# A nanobody against the helical face of a sugar nucleotide-binding protein

A tryptophan stands out from the helical surface that this nanobody addresses on its target, a sugar nucleotide-binding protein from Bifidobacterium longum. Around it lie several alanines, a few larger nonpolar side chains and glutamines capable of hydrogen bonding.

Target sequence: YTDIDEFDFSDPKAYEAYDWSLYGTIINAEELSADKCEIGENHARAWTINAQGPALLSRAAKDHHVTLVHASTDKVYGADSEAKAIAPESVYGQTKAAGDIAVANAPEHYILRRSESADSRNIVDTLFQLLDSHAEYGVYAVGD

Starting nanobody: EVQLVESGGGLVQAGGSLRLSCVASGIGSNLDTMAWYRQPPGNERDWVATIIRRQINYADSVKGRFTVSRDNAKNTLYLQMNSLEPEDTATYYCWDFVNVIWGQGTLVTVSS

Predicted structure:
């Protein structure tokens, strides 16, 4: 597994210089936090980090046949999360939803939509269970 | 490979209107999840609006003045810009989140 915390999503040359052949699975947990996304001065950063970054990673994962794991949020569902329809109301939800849609185009992906109650152990346990069982690619809830 | 081509930019006086087009072409092109960005002279690209399927979201600075629309038959995304202000002067880009590609941009200059 590879955590891509040091990757500069805003620099196109970083994608070209990266040796993708060294990775079988990429775990993207990078985001601009929900409270920072709602500050108007941060809207451009929110779209860059939460939406464009995952889009660029999904293209790289597709091109290099790498499995992409993307940490996401149930805030993409909007106020009525029981409907499970993408209807984000916040800038955080909007930017994460765009990122999720982009990641879904990587052939090998897991999108982990956490609730506010999820802790890091829940996320890690879910991820390892999915990988060990060769679960179908797609969207999974974390923190029920 | 997917390509995006913007057009419709030009010089306009404050209070005027312009309609920008972003034509997508190539295998795999669609307009499900797209954005408009703009880059003012000497500044970084700044988010203007995003369309996610049927949901459209606008930056506060353009809300009420700019409208995004889509014509899937022509594979074209539009940005209708009304009540233009000098601060709207920028190169406008369309961005495709799915195909991970920018257009080459179209320049809008709003004179006072």
């Amino acid at each position: 597994y590879t955590d891509i915390d040091e990757f500069d999503f805003s620099d196109p040359k970083a994608y070209e210089a990266y040796d993708w052949s060294l990775y079988g699975t990429i775990i993207n947990a990078e985001e601009l936090s929900a409270d920072k996304c709602e500050i108007g001065e941060n809207h451009a950063r929110a779209w860059t980090i939460n939406a464009q970054g995952p889009a660029l990673l999904s293209r790289a994962a597709k091109d290099h046949h790498v499995t992409l794991v993307h940490a996401s949020t149930d805030k993409v569902y909007g106020a009525d999360s029981e409907a499970k329809a993408i209807a984000p109301e916040s800038v955080y939800g909007q930017t994460k939803a765009a990122g999720d849609i982009a990641v879904a185009n990587a052939p090998e992906h897991y999108i982990l939509r956490r609730s506010e109650s999820a802790d890091s152990r829940n996320i890690v346990d879910t991820l390892f269970q999915l990988l060990d069982s060769h679960a179908e690619y797609g969207v999974y809830a974390v923190g029920d | 490979e997917v390509q995006l081509v913007e057009s419709g930019g030009g010089l306009v006086q404050a209070g005027g209107s312009l309609r920008l087009s972003c034509v997508a072409s190539g295998i795999g092109s669609n307009l499900d999840t797209m954005a408009w960005y703009r880059q003012p002279p000497g500044n970084e690209r700044d988010w203007v609006a995003t369309i996610i399927r049927r949901q459209i979201n606008y930056a506060d600075s353009v809300k009420g003045r700019f409208t995004v629309s889509r014509d899937n038959a022509k594979n074209t995304l539009y940005l209708q810009m009304n009540s233009l202000e000098p601060e709207d002067t920028a190169t406008y880009y369309c961005w495709d989140f799915v195909n991970v590609i920018w257009g080459q941009g179209t320049l809008v200059t709003v004179s006072s």

Every structure and effect on binding described here is computed, and none is measured. Numbering runs sequentially along each chain and follows no antibody scheme. Mutations are always in the binder, and each variant is built on, and compared with, the best design so far.

## CDR3 and the edge of CDR2

The first variant changes Trp95, which rests against target Gln52 and Leu56, to Tyr. It is predicted to diminish binding. No reliable pose emerges, but tyrosine's smaller, more polar ring may cover this patch less well than the indole.

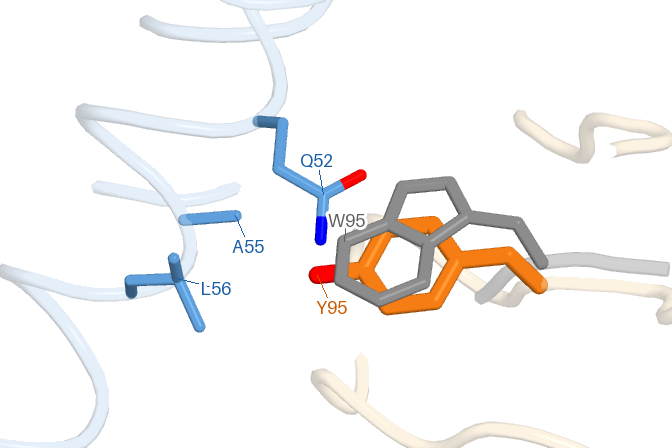
Trp95 to Tyr beside target Gln52, Ala55 and Leu56, with the old side chain gray, the new one orange and target residues blue. These views use one predicted model apiece and draw its polar contacts as dashes; a bond that most other predictions lack is treated as absent in the text.

The next combines Gln55 to Tyr, Trp95 to Arg and Asn99 to Glu. Besides the Trp95 packing, this alters residues that hydrogen-bond to the target: Gln55 to the Pro88 backbone, and Asn99, through its own backbone, to Arg59. The calculation strongly disfavors the set. The binder's placement is uncertain, and a charge near target Leu56 is only one possible cause.

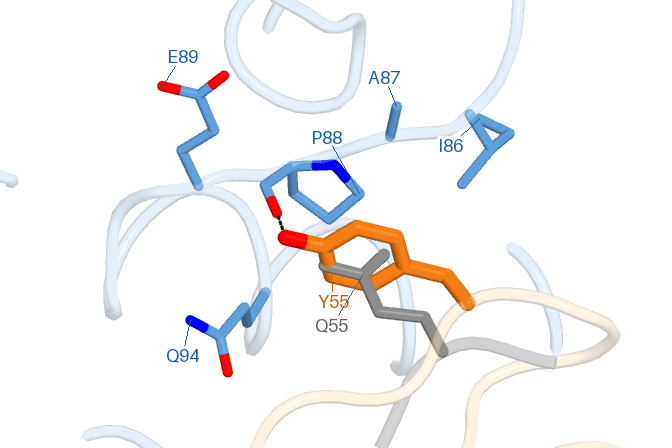
Gln55 to Tyr near target Ala87, Pro88 and Gln94.

Another variant changes the same two hydrogen-bonding residues, Gln55 to Trp and Asn99 to Asp, and adds Arg53 to Phe, where the arginine grazes target Ile86 and Ile101. Predicted affinity is essentially unchanged, so the starting design stays. Phe53 lies against target Ile101 and Trp55 against Ala87 and Pro88, while Asp99 hardly reaches Arg59. The added packing may simply offset the lost hydrogen bonds.

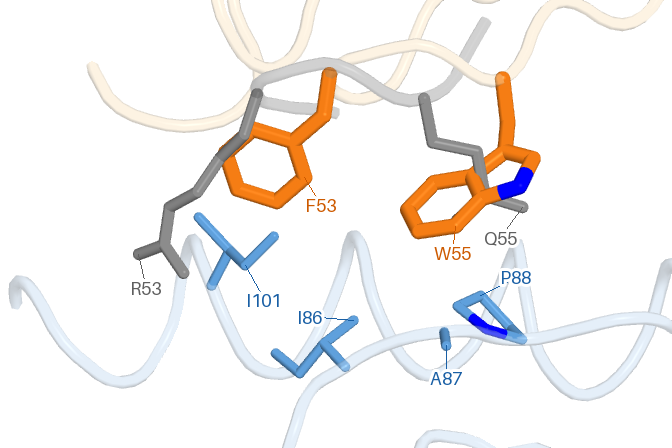
Gln55 to Trp and Arg53 to Phe with target Ile86, Ala87, Pro88 and Ile101.

## The patch around target Trp47, Ala51 and Ala98

Thr50 to Ser, Ile52 to Met and Phe97 to Ser come together. On the target, Thr50 touches Trp47, Ile52 touches Ala98, and Phe97 covers Ala51 and Gln52. Predicted affinity is far lower. There is no dependable structure to inspect, though both serines remove nonpolar surface that probably matters.

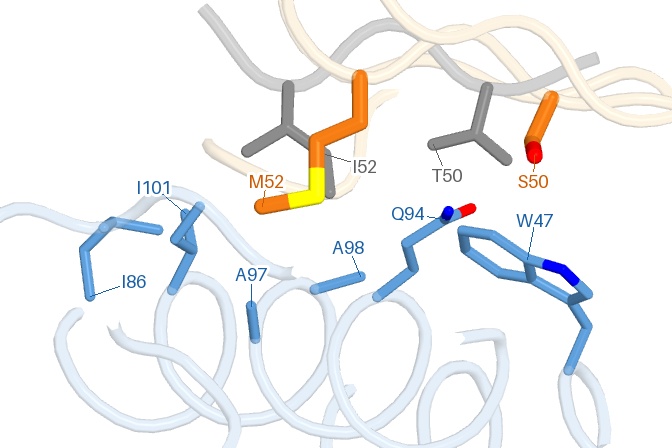
Ile52 to Met and Thr50 to Ser near target Trp47, Gln94 and Ala98.

Phe97 to Met, on its own, replaces the ring over target Ala51 and Gln52 with a flexible chain. The predicted effect is strongly negative, and the binder finds no convincing position. Methionine is also hydrophobic, so the site seems to need the shape or rigidity of the ring.

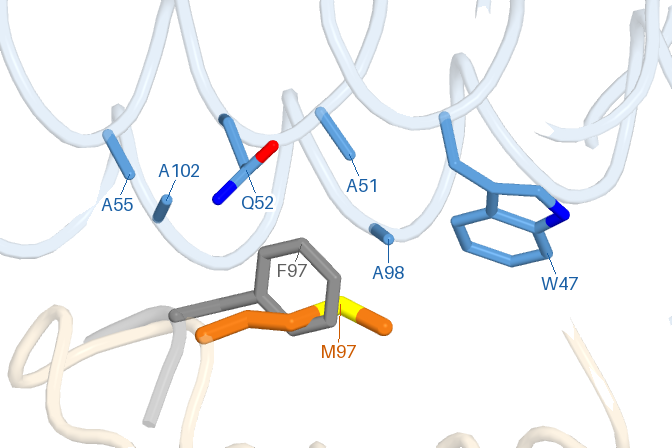
Phe97 to Met among target Trp47, Ala51, Gln52 and Ala55.

Phe97 to Leu is then joined by Thr50 to Asp and Gln55 to Ile, which also affect the contacts with target Trp47 and Pro88. This variant is expected to reduce affinity sharply. Its contacts cannot be assigned, and losing the ring or placing a carboxylate against the target's indole could each contribute.

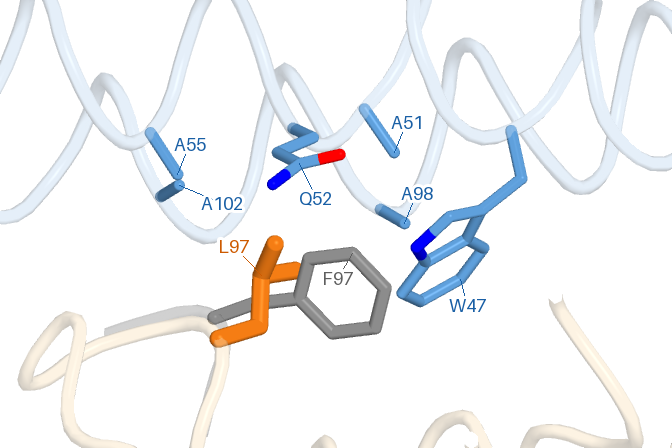
Phe97 to Leu facing target Trp47, Ala51 and Gln52.

Phe97 to Leu also appears with Val100 to Thr, whose original side chain sits on target Ala55, Leu56 and Arg59. The pair is heavily disfavored by the calculation and yields no trustworthy pose. Threonine brings a hydroxyl to a largely nonpolar contact, but every variant lacking Phe97 fares similarly, which points toward the missing ring.

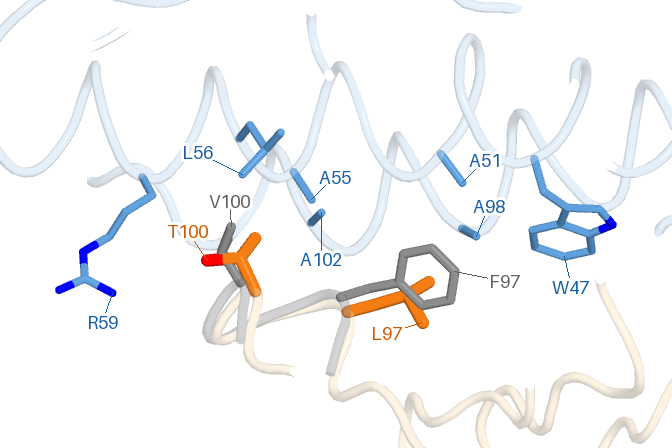
Phe97 to Leu and Val100 to Thr with target Ala51, Ala55, Leu56 and Arg59.

In CDR1, Thr33 to Phe enlarges a residue that touches target Ala98. This is predicted to diminish binding greatly. The complex is too uncertain to show why, but there may be no room for a ring so close to the helix. The starting sequence remains the best design so far.

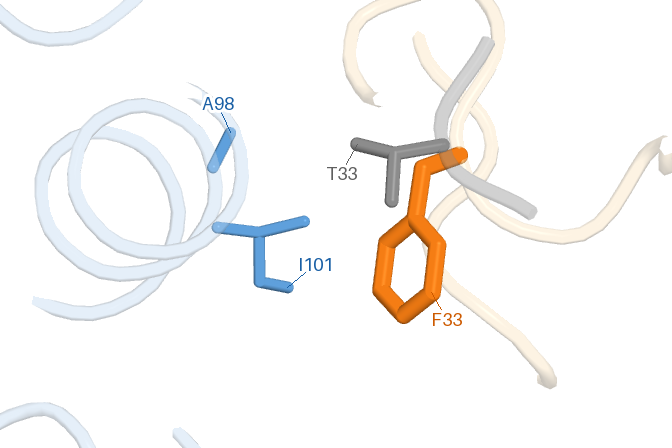
Thr33 to Phe opposite target Ala98 and Ile101.

## CDR2 and target Gln94

Asn57 to Ser shortens a side chain that hydrogen-bonds to target Gln94. The calculation favors it, and Ser57 is carried forward. Serine bonds to the same partner, so the contacts alone do not explain the gain.

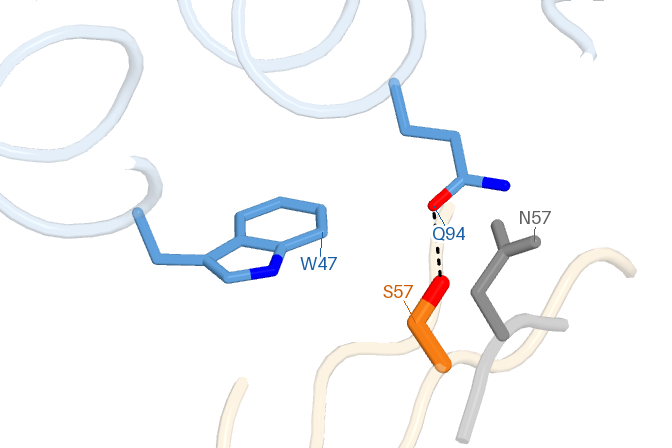
Asn57 to Ser beside target Trp47 and Gln94.

In this background, Ile52 contacts target Trp47 and Ala98, and the next mutation is Ile52 to Tyr. Predicted affinity is lower. Tyrosine leaves both partners for target Pro88, while the backbone of binder Val98 gains a hydrogen bond to target Asn105. The ring is probably too large for the space that isoleucine fills.

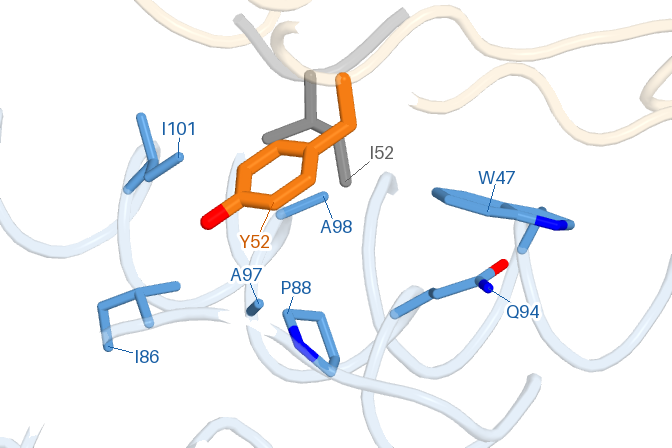
Ile52 to Tyr with target Trp47, Pro88 and Ala98.

Ile52 to Val trims that same side chain, alongside Ile56 to Thr at a position with no lasting target contact. The pair is expected to enhance affinity, and both mutations are kept. Val52 still touches target Trp47, and Thr56 makes no steady contact. New packing appears nearby, with binder Arg53, Gln55 and Ser57 meeting target Ile101, Pro88 and Trp47, respectively. The loop may be settling closer, though neither mutation can be credited alone.

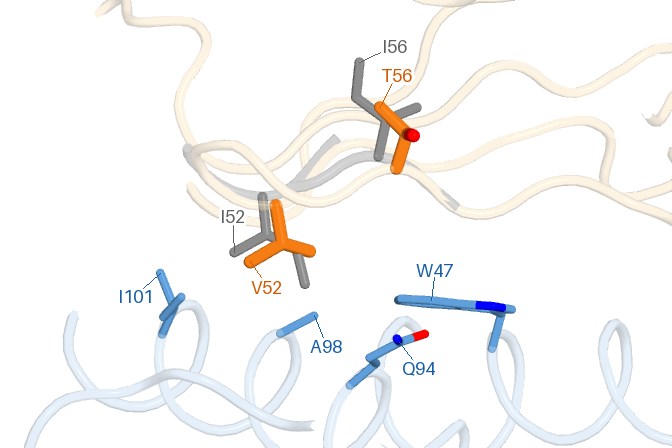
Ile52 to Val and Ile56 to Thr near target Trp47, Gln94, Ala98 and Ile101.

Gln55 to Ser replaces a residue that now both leans on target Pro88 and bonds to its backbone. The predicted effect is positive, making this the best design so far. Ser55 hydrogen-bonds to target Gln94 instead, as does the backbone of binder Thr56. Binder Val52 also reaches target Ala98, and framework Tyr37 bonds to target Gln52. A short polar residue apparently lets the binder sit better against the helices.

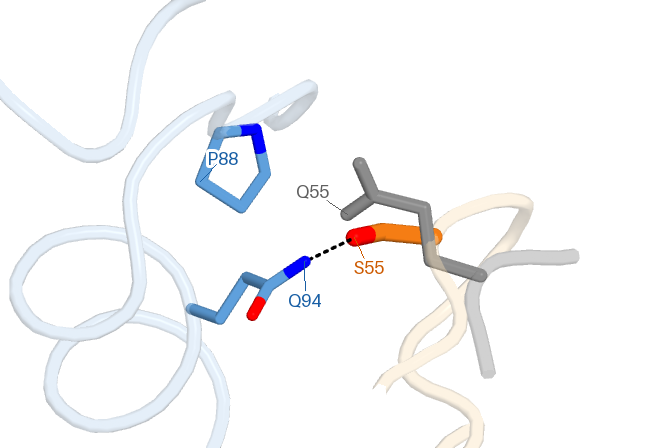
Gln55 to Ser with target Pro88 and Gln94.

## The helical face from target His43 to Asn105

Thr33 to Ala, Arg54 to Glu and Ser57 to Asp are made together. Beforehand, Thr33 touches target Ala98, Arg54 has no stable partner, and Ser57 lies on target Trp47 while bonding to Gln94. The combination is predicted to boost binding, and all three are retained. Ala33 keeps the Ala98 contact, and Glu54 remains without a partner. Asp57 packs against and hydrogen-bonds to target His43 and Trp47, whose ring NH groups suit a carboxylate. Those bonds are a plausible source of the gain, but no variant isolates them.

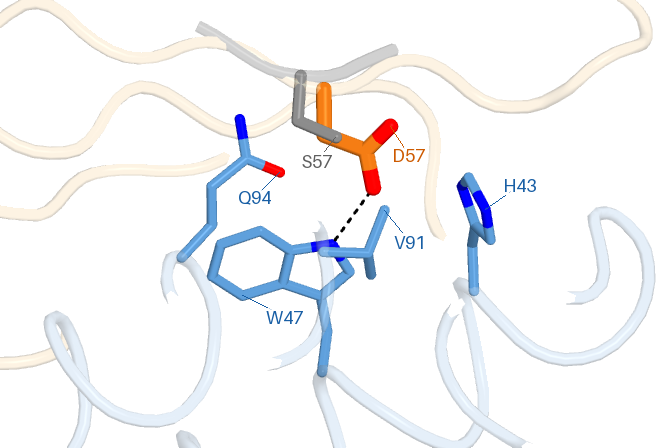
Ser57 to Asp among target His43, Trp47, Val91 and Gln94.

Ser55 to Tyr puts a ring where serine touches and bonds to target Gln94. It is disfavored by the calculation. Tyr55 contacts target Pro88 and Gln94 and bonds to the Gln94 backbone, but binder Ala33 loses its packing and Thr56 its backbone bond. The bulk may hold the neighboring residues away from the helix.

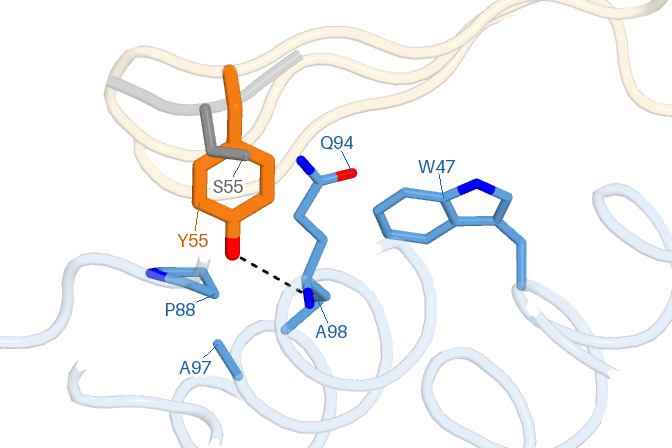
Ser55 to Tyr near target Pro88, Gln94 and Ala98.

Ala33 to Arg and Asp57 to His change the residue on target Ala98 and the one bonded to target His43 and Trp47. Predicted affinity is much lower, with no well-defined complex. Arginine may crowd position 33, as phenylalanine seems to, and histidine may be unable to reproduce the carboxylate's bonds.

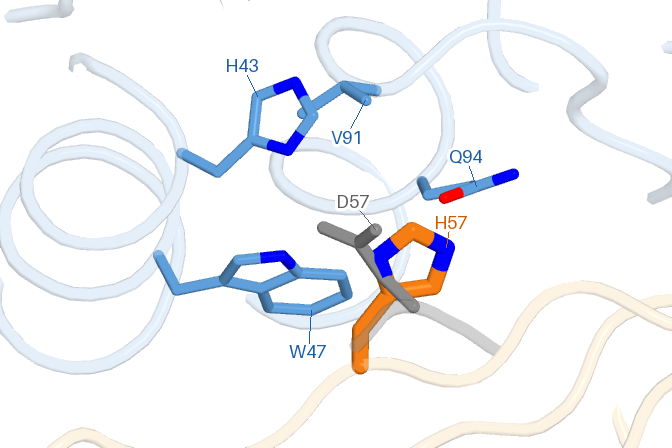
Asp57 to His with target His43, Trp47, Val91 and Gln94.

Arg53 to Ile is paired with Val98 to Leu. Arg53 lies across target Ile86 and Ile101, while Val98 touches target Asn105 and bonds to it through the binder backbone. The predicted effect is about neutral, and neither mutation is adopted. These contacts persist, and Leu98 and Ala33 additionally reach target Ile101, suggesting that extra nonpolar contact here is worth little.

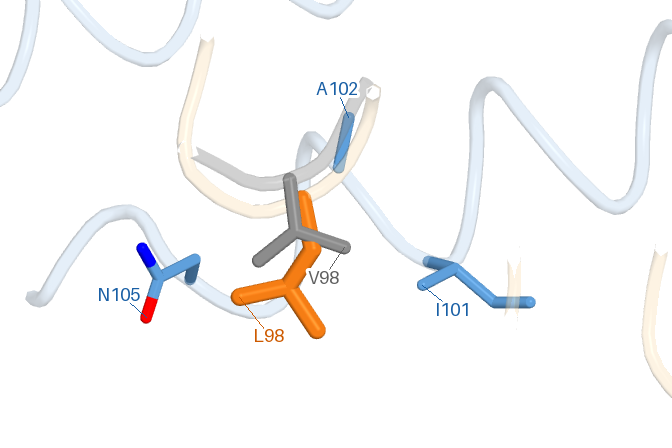
Val98 to Leu beside target Ile101, Ala102 and Asn105.

## The whole interface

The best design overall carries Thr33 to Ala, Ile52 to Val, Arg54 to Glu, Gln55 to Ser, Ile56 to Thr and Asn57 to Asp. Its predicted affinity is far higher than that of the starting nanobody, and its interface is modelled with confidence.

Final nanobody: EVQLVESGGGLVQAGGSLRLSCVASGIGSNLDAMAWYRQPPGNERDWVATIVRESTDYADSVKGRFTVSRDNAKNTLYLQMNSLEPEDTATYYCWDFVNVIWGQGTLVTVSS

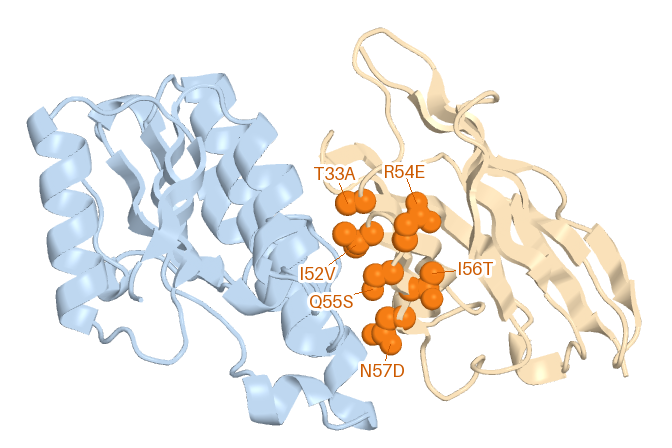
The final complex, with the target pale blue, the binder pale orange and side chains that differ from the start as orange spheres.

The predictions favor an aromatic and nonpolar core. Binder Phe97 lies on target Trp47, Ala51 and Gln52, binder Trp95 and Tyr37 meet Gln52, and binder Val100 covers Ala55, Leu56 and Arg59. The nanobody's own Trp47 and Thr50 also press against the target's tryptophan.

Around that core, they favor compact residues: alanine at 33 opposite target Ala98, valine at 52, serine at 55 to bond with target Gln94, and a short polar residue at 57, where aspartate engages target His43 and Trp47. The support for Ala33, Val52 and Asp57 comes only from combined mutations. Binder positions 53 and 98 appear to tolerate other nonpolar side chains.

The calculations argue against replacing Phe97 or Trp95 and against bulky residues at 33 or 52. A ring at 55 brings no predicted gain in any variant tried, even where it makes new contacts of its own.